User: The target is a putative acetyltransferase from Campylobacter: MFKIKELEEKDLSTLVAMLKELAEYENMLDEFKCDESILKKSLLKEKYAQALILEYDNKPIGYVIYFFNFSSFWGRGGIYLEDLYIRKEFRKRGFAKEVFKYLARICKEKDLKRIEWVCLRDNDLGINFYEKLGAKDMSVKWLTYRLDGENLEALL

The starting antibody Fv, numbered sequentially along each chain, is: VH: QVQLQQSGPRLVRPSQTLSLTCAISGDSNPDDVYSWSWIRQSPSRGLEWLGRTLLTSSWRNDYAVSVKSRITVNPDTSRNQFTLQLNSVTPEDTALYYCARRIQTDDKAYFDYWGQGTLVTVSS VL: QSALTQPASVSGSPGQSITISCTGTSSVAGYLGRVTWYQQHPDKAPKVLLYYVNKRPSGVSSRFSGSKSGNTASLTISGLQAEDQADYHCSSAAIRELFVFGGGTKLTVL

Expert: All structures and binding effects here are computed, and only experiments could confirm them.

User: What does heavy Leu54Asn + Gln104Leu + Thr105Ser do?

Expert: It is predicted to impair binding severely. In the starting design, heavy Leu54 and Gln104 both rest against target Asp124, and Gln104 hydrogen-bonds to its backbone, while heavy Thr105 only grazes target Leu125. The mutant cannot be placed reliably, so a disturbed fit around Asp124 is only an inference.

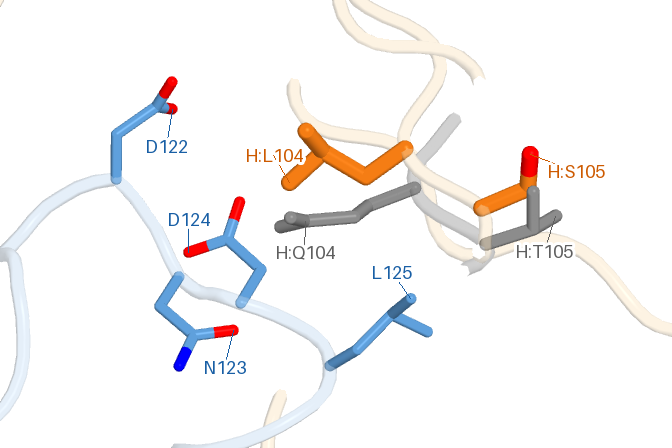
Heavy Gln104Leu + Thr105Ser beside target Asp122 to Leu125, with old side chains gray, new ones orange and target residues blue. These views use one predicted model apiece and draw its polar contacts as dashes; the text follows the consensus of the predictions, so the two can differ.

User: What about heavy Val33Phe + light Val53Thr?

Expert: Predicted binding is essentially unchanged, so neither is kept. Heavy Phe33 covers target Asp124, Leu125 and Asn128 as valine does, while light Thr53 loosens contact with target Asn27. Elsewhere, a new hydrogen bond to the target Asp122 backbone may offset lost salt bridges, from heavy Asp32 to target Lys92 and light Arg34 to target Asp122.

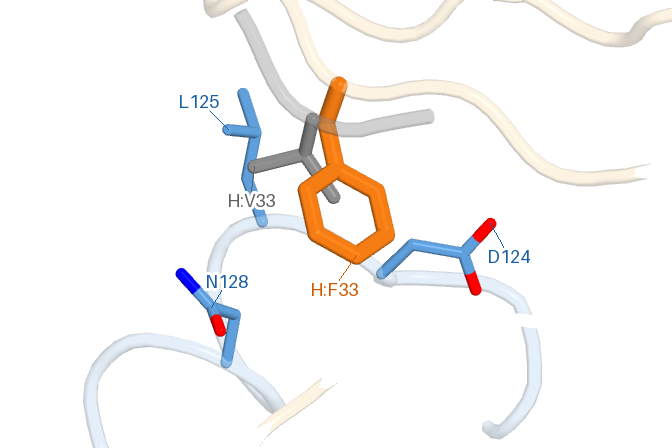
Heavy Val33Phe with target Asp124, Leu125 and Asn128.

User: And heavy Ile103Val + light Ile95Val?

Expert: Binding is expected to stay about level, and the starting design stands. Heavy 103 has no lasting target contact with either side chain. Light Val95 gains a hydrogen bond to target Arg121, but through its backbone, which needs no particular side chain.

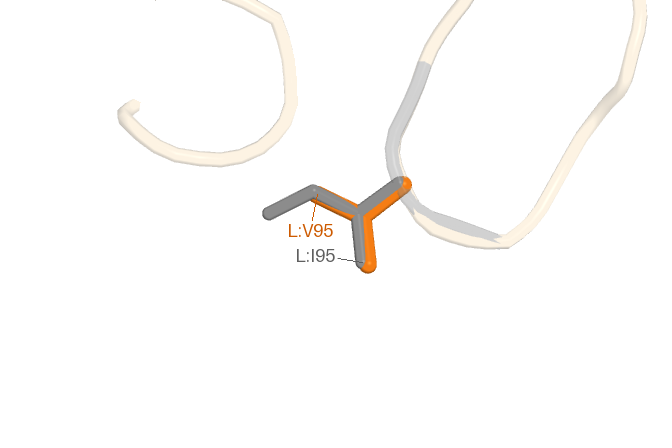
Light Ile95Val, with no target residue near enough to draw.

User: How does heavy Asp32Tyr + Leu55Ile + Arg60Tyr fare?

Expert: The prediction is sharply impaired binding, with no dependable pose. Heavy Asp32 originally pairs with target Lys92, and heavy Arg60 with target Glu131 and Asp137. Neutral tyrosines cannot form those salt bridges, a likelier cause than changing heavy Leu55, which only brushes target Asn128.

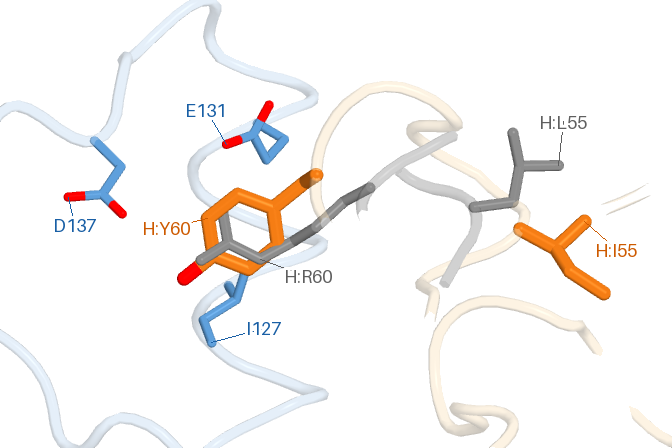
Heavy Leu55Ile + Arg60Tyr with target Ile127, Glu131 and Asp137.

User: What happens with heavy Thr56Lys + heavy Ser57Lys + light Tyr52His?

Expert: These are predicted to impair binding greatly. Heavy Thr56 lies against target Ile127 and Asn128 and hydrogen-bonds to Glu131, while the light Tyr52 backbone bonds to target Asn27. Lysines might seem suited to Glu131, but could crowd this helix or repel target Lys132. The mutant's placement is too uncertain to tell.

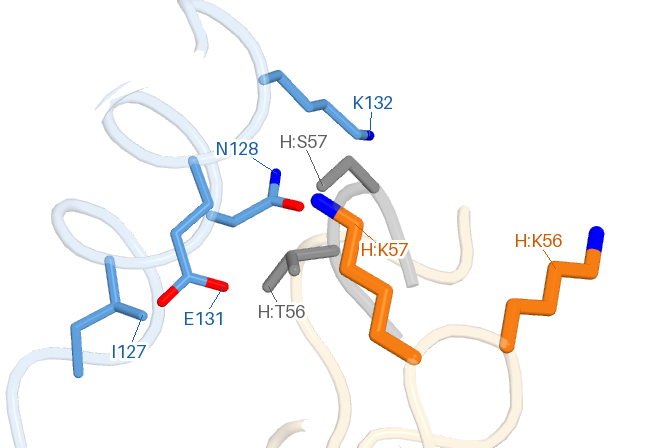
Heavy Thr56Lys + Ser57Lys laid onto the earlier pose, with target Ile127, Asn128, Glu131 and Lys132.

User: What about heavy Arg60Tyr + heavy Asp106Asn + light Arg34Asn?

Expert: Modelled binding is badly impaired, and no trustworthy pose emerges. The mutant removes the arginines that pair with target Glu131, Asp137 and Asp122, plausibly spoiling the charge match. It also neutralizes heavy Asp106, whose backbone bonds to target Tyr25, so the blame cannot be assigned singly.

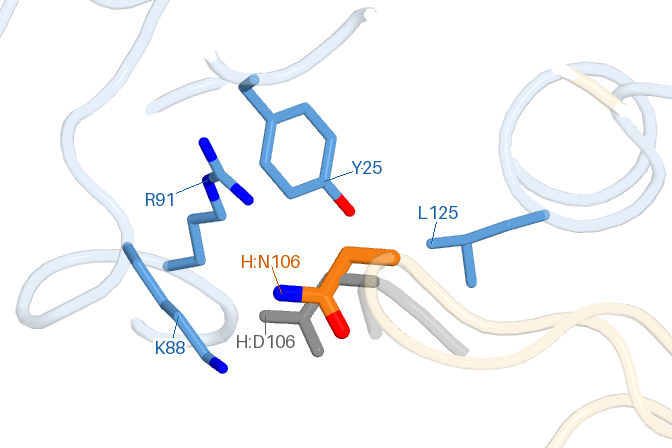
Heavy Asp106Asn laid onto the earlier pose, with target Tyr25, Lys88, Arg91 and Leu125.

User: And heavy Gln104Ser + light Gly33His + light Ala93Leu?

Expert: This mutant is predicted to improve binding and becomes the working design. Heavy Ser104 keeps the packing on target Asp124 and Leu125, but bonds to the backbone of Leu125 instead of Asp124. Light His33 trades a backbone bond to target Asn27 for contact with Glu26 and Met28. Light Leu93 reaches beyond target Asp122 to Leu120 and Arg121. Heavy Asp106 also gains a salt bridge to target Lys88. The larger light side chains may fill spare room, though the gain belongs to the whole set.

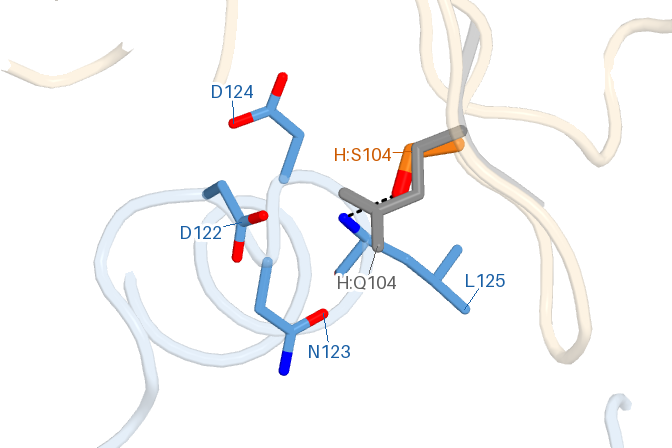
Heavy Gln104Ser with target Asp122 to Leu125.

User: What does heavy Thr56Lys + light His33Gln + light Lys55Asn do?

Expert: It is predicted to impair binding heavily relative to the working design. It alters residues touching target Glu131, Met28 and Tyr25, respectively, and its new contacts cannot be read reliably. Both mutants containing heavy Lys56 fare poorly, which makes that lysine suspect without isolating it.

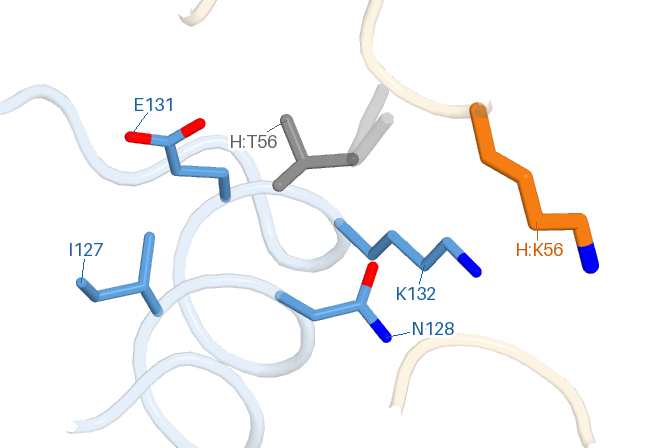
Heavy Thr56Lys laid onto the earlier pose, with target Ile127, Asn128, Glu131 and Lys132.

User: How about heavy Val33Tyr + heavy Leu54Asp + light Asn54Leu?

Expert: A large impairment of binding is predicted, with the pose unresolved. Heavy Val33 and Leu54 both contact target Asp124 in the working design, whereas light Asn54 hardly reaches target Asn27. An aspartate beside Asp124 could be repelled. Since the heavy Leu54Asn mutant also suffers, lost hydrophobic packing is a possible shared explanation.

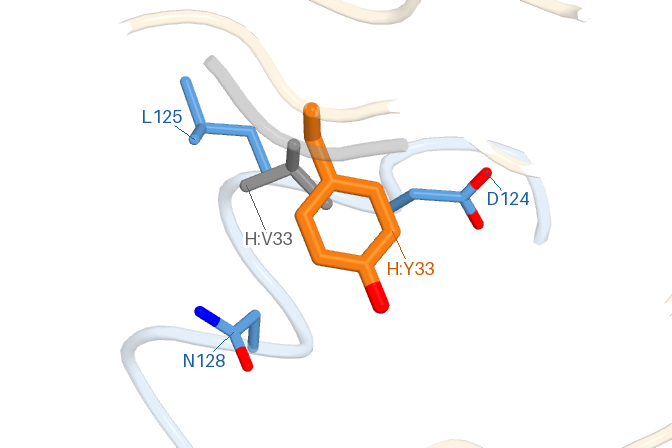
Heavy Val33Tyr with target Asp124, Leu125 and Asn128.

User: What follows from heavy Asp106Gln + Asp107Leu?

Expert: The pair is predicted to impair binding. Both aspartates form salt bridges with target Lys88, and heavy Asp106 also pairs with target Arg91. Their replacements still touch this basic patch and keep backbone bonds to target Arg91 and Tyr25, so the missing salt bridges probably explain the decline.

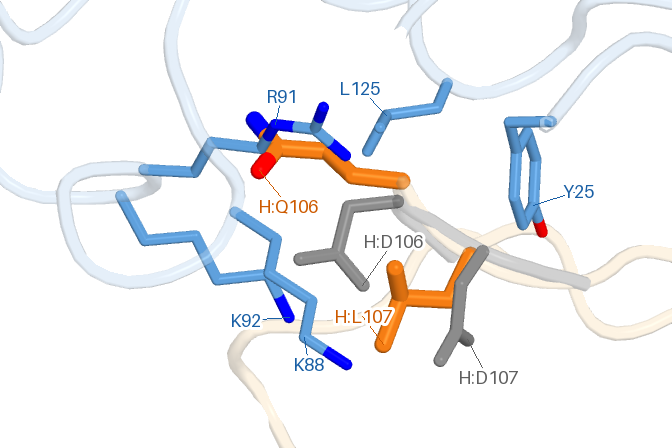
Heavy Asp106Gln + Asp107Leu with target Tyr25, Lys88, Arg91, Lys92 and Leu125.

User: And heavy Asp106Glu + heavy Asp107Val + light Lys55Arg?

Expert: Here computed binding is severely impaired. Heavy Glu106 keeps the charge but loses the salt bridges, lying against target Arg91, Lys92 and Leu125. Heavy Val107 touches target Lys88 without the salt bridge or the backbone bond to target Tyr25. Light Arg55 preserves lysine's contacts with Tyr25, although light Tyr52 stops packing there. Side-chain length thus seems to matter alongside charge at heavy 106.

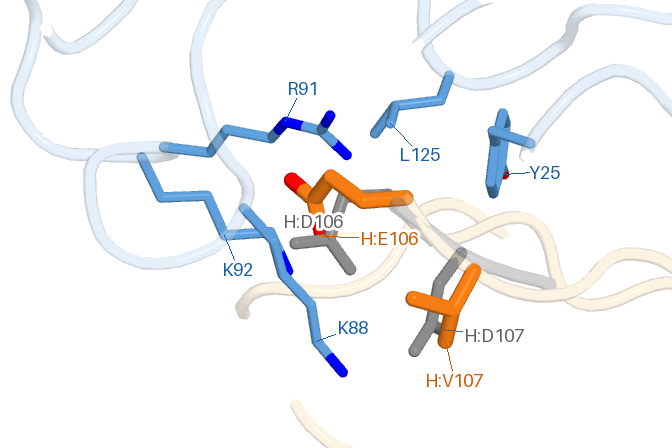
Heavy Asp106Glu + Asp107Val with target Tyr25, Lys88, Arg91, Lys92 and Leu125.

User: What about light Tyr31Phe + Val53Leu + Ile95Lys?

Expert: Together they are predicted to improve binding, and all join the working design. Light Phe31 eases away from target Leu120, light Leu53 still meets target Asn27, and light Lys95 retains a backbone bond to target Arg121. Asn27 gains a hydrogen bond with the light His33 backbone and loses one with light Lys68. These small shifts do not clearly explain the gain.

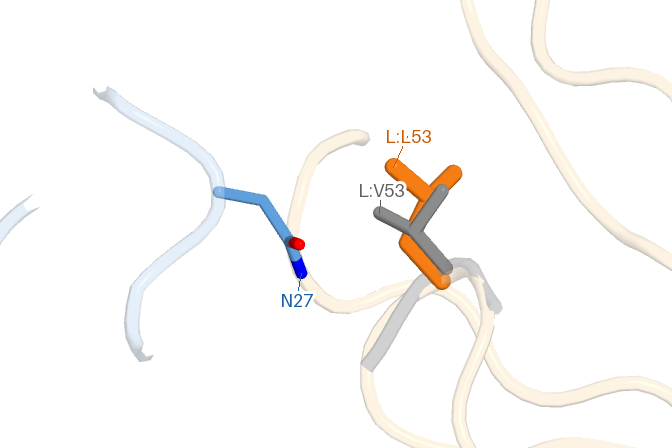
Light Val53Leu with target Asn27.

User: How does heavy Thr56Leu + light Tyr52Gly fare?

Expert: Binding is predicted to improve, so both are carried forward. Heavy Leu56 stays against target Asn128 and Glu131, giving up Ile127, and heavy Ser57 takes over the hydrogen bond to Glu131. Light Gly52 loses the ring's packing on target Tyr25 and Glu26 but keeps its backbone bond to Asn27. Heavy Ser35 also loses its bond to target Asp124, and heavy Arg60 its bridge to target Asp137. Perhaps the loops settle more comfortably, but the contacts alone do not account for the result.

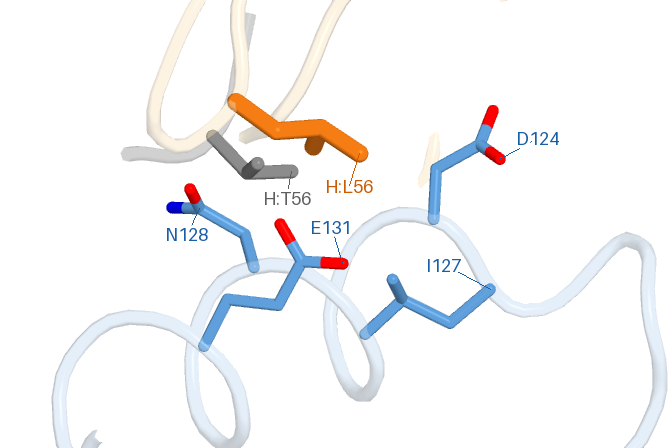
Heavy Thr56Leu with target Asp124, Ile127, Asn128 and Glu131.

User: What does heavy Val33Tyr + Arg102Glu + Ser104Lys do?

Expert: It is predicted to impair binding drastically, leaving no credible pose. Heavy Arg102 bridges target Asp122 and Asp124, so glutamate would probably face repulsion from both. Bulkier residues replacing heavy Val33 and Ser104 may also crowd target Asp124 and Leu125.

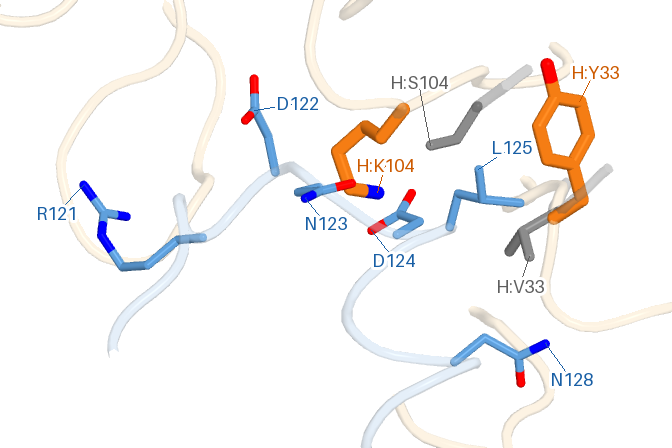
Heavy Val33Tyr + Ser104Lys laid onto the earlier pose, with target Arg121 to Leu125 and Asn128.

User: Which design comes out best overall?

Expert: The working design with heavy Thr56Leu + Gln104Ser and light Tyr31Phe + Gly33His + Tyr52Gly + Val53Leu + Ala93Leu + Ile95Lys is predicted to bind far better than the start, with a confidently modelled interface.

Its sequence is: VH: QVQLQQSGPRLVRPSQTLSLTCAISGDSNPDDVYSWSWIRQSPSRGLEWLGRTLLLSSWRNDYAVSVKSRITVNPDTSRNQFTLQLNSVTPEDTALYYCARRISTDDKAYFDYWGQGTLVTVSS VL: QSALTQPASVSGSPGQSITISCTGTSSVAGFLHRVTWYQQHPDKAPKVLLYGLNKRPSGVSSRFSGSKSGNTASLTISGLQAEDQADYHCSSLAKRELFVFGGGTKLTVL

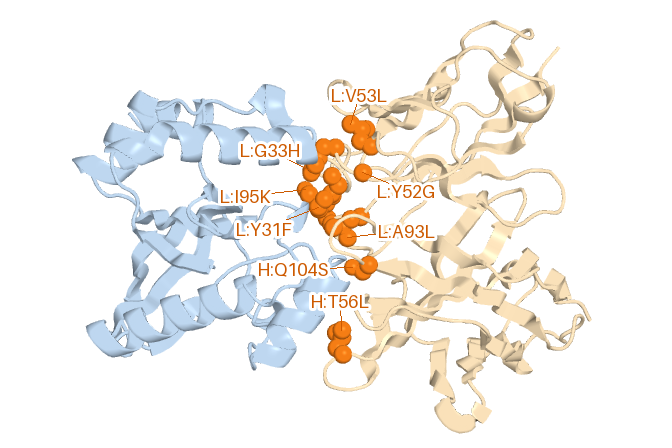
The whole final complex, target pale blue and binder pale orange, with side chains that differ from the start as orange spheres.

User: What does this target want from a binder?

Expert: The predictions favor arginines facing its acidic residues: heavy Arg102 and light Arg34 at target Asp122, heavy Arg52 and Arg102 at target Asp124, and heavy Arg60 at target Glu131. Near target Lys88, Arg91 and Lys92, they favor short acidic side chains, the aspartates at heavy 32, 106 and 107, although Asp107 ends up hydrogen-bonding to target Tyr25.

Around those charges, they favor hydrophobic packing, with light Leu93, Leu98 and Phe99 on the target's Leu120 to Asp122 loop, and heavy Val33, Leu54 and Leu56 on the following helix, where small polar heavy Ser57 and Ser104 add hydrogen bonds. Target Asn27 is held by light Leu53 and Asn54 and the backbones of light 33 and 52, with no ring needed at 52.

They disfavor removing or reversing the paired charges, replacing the heavy 106 and 107 aspartates, and placing lysine at heavy 56 or a short polar residue at heavy 54. Each preference is inferred from substitutions made in combination.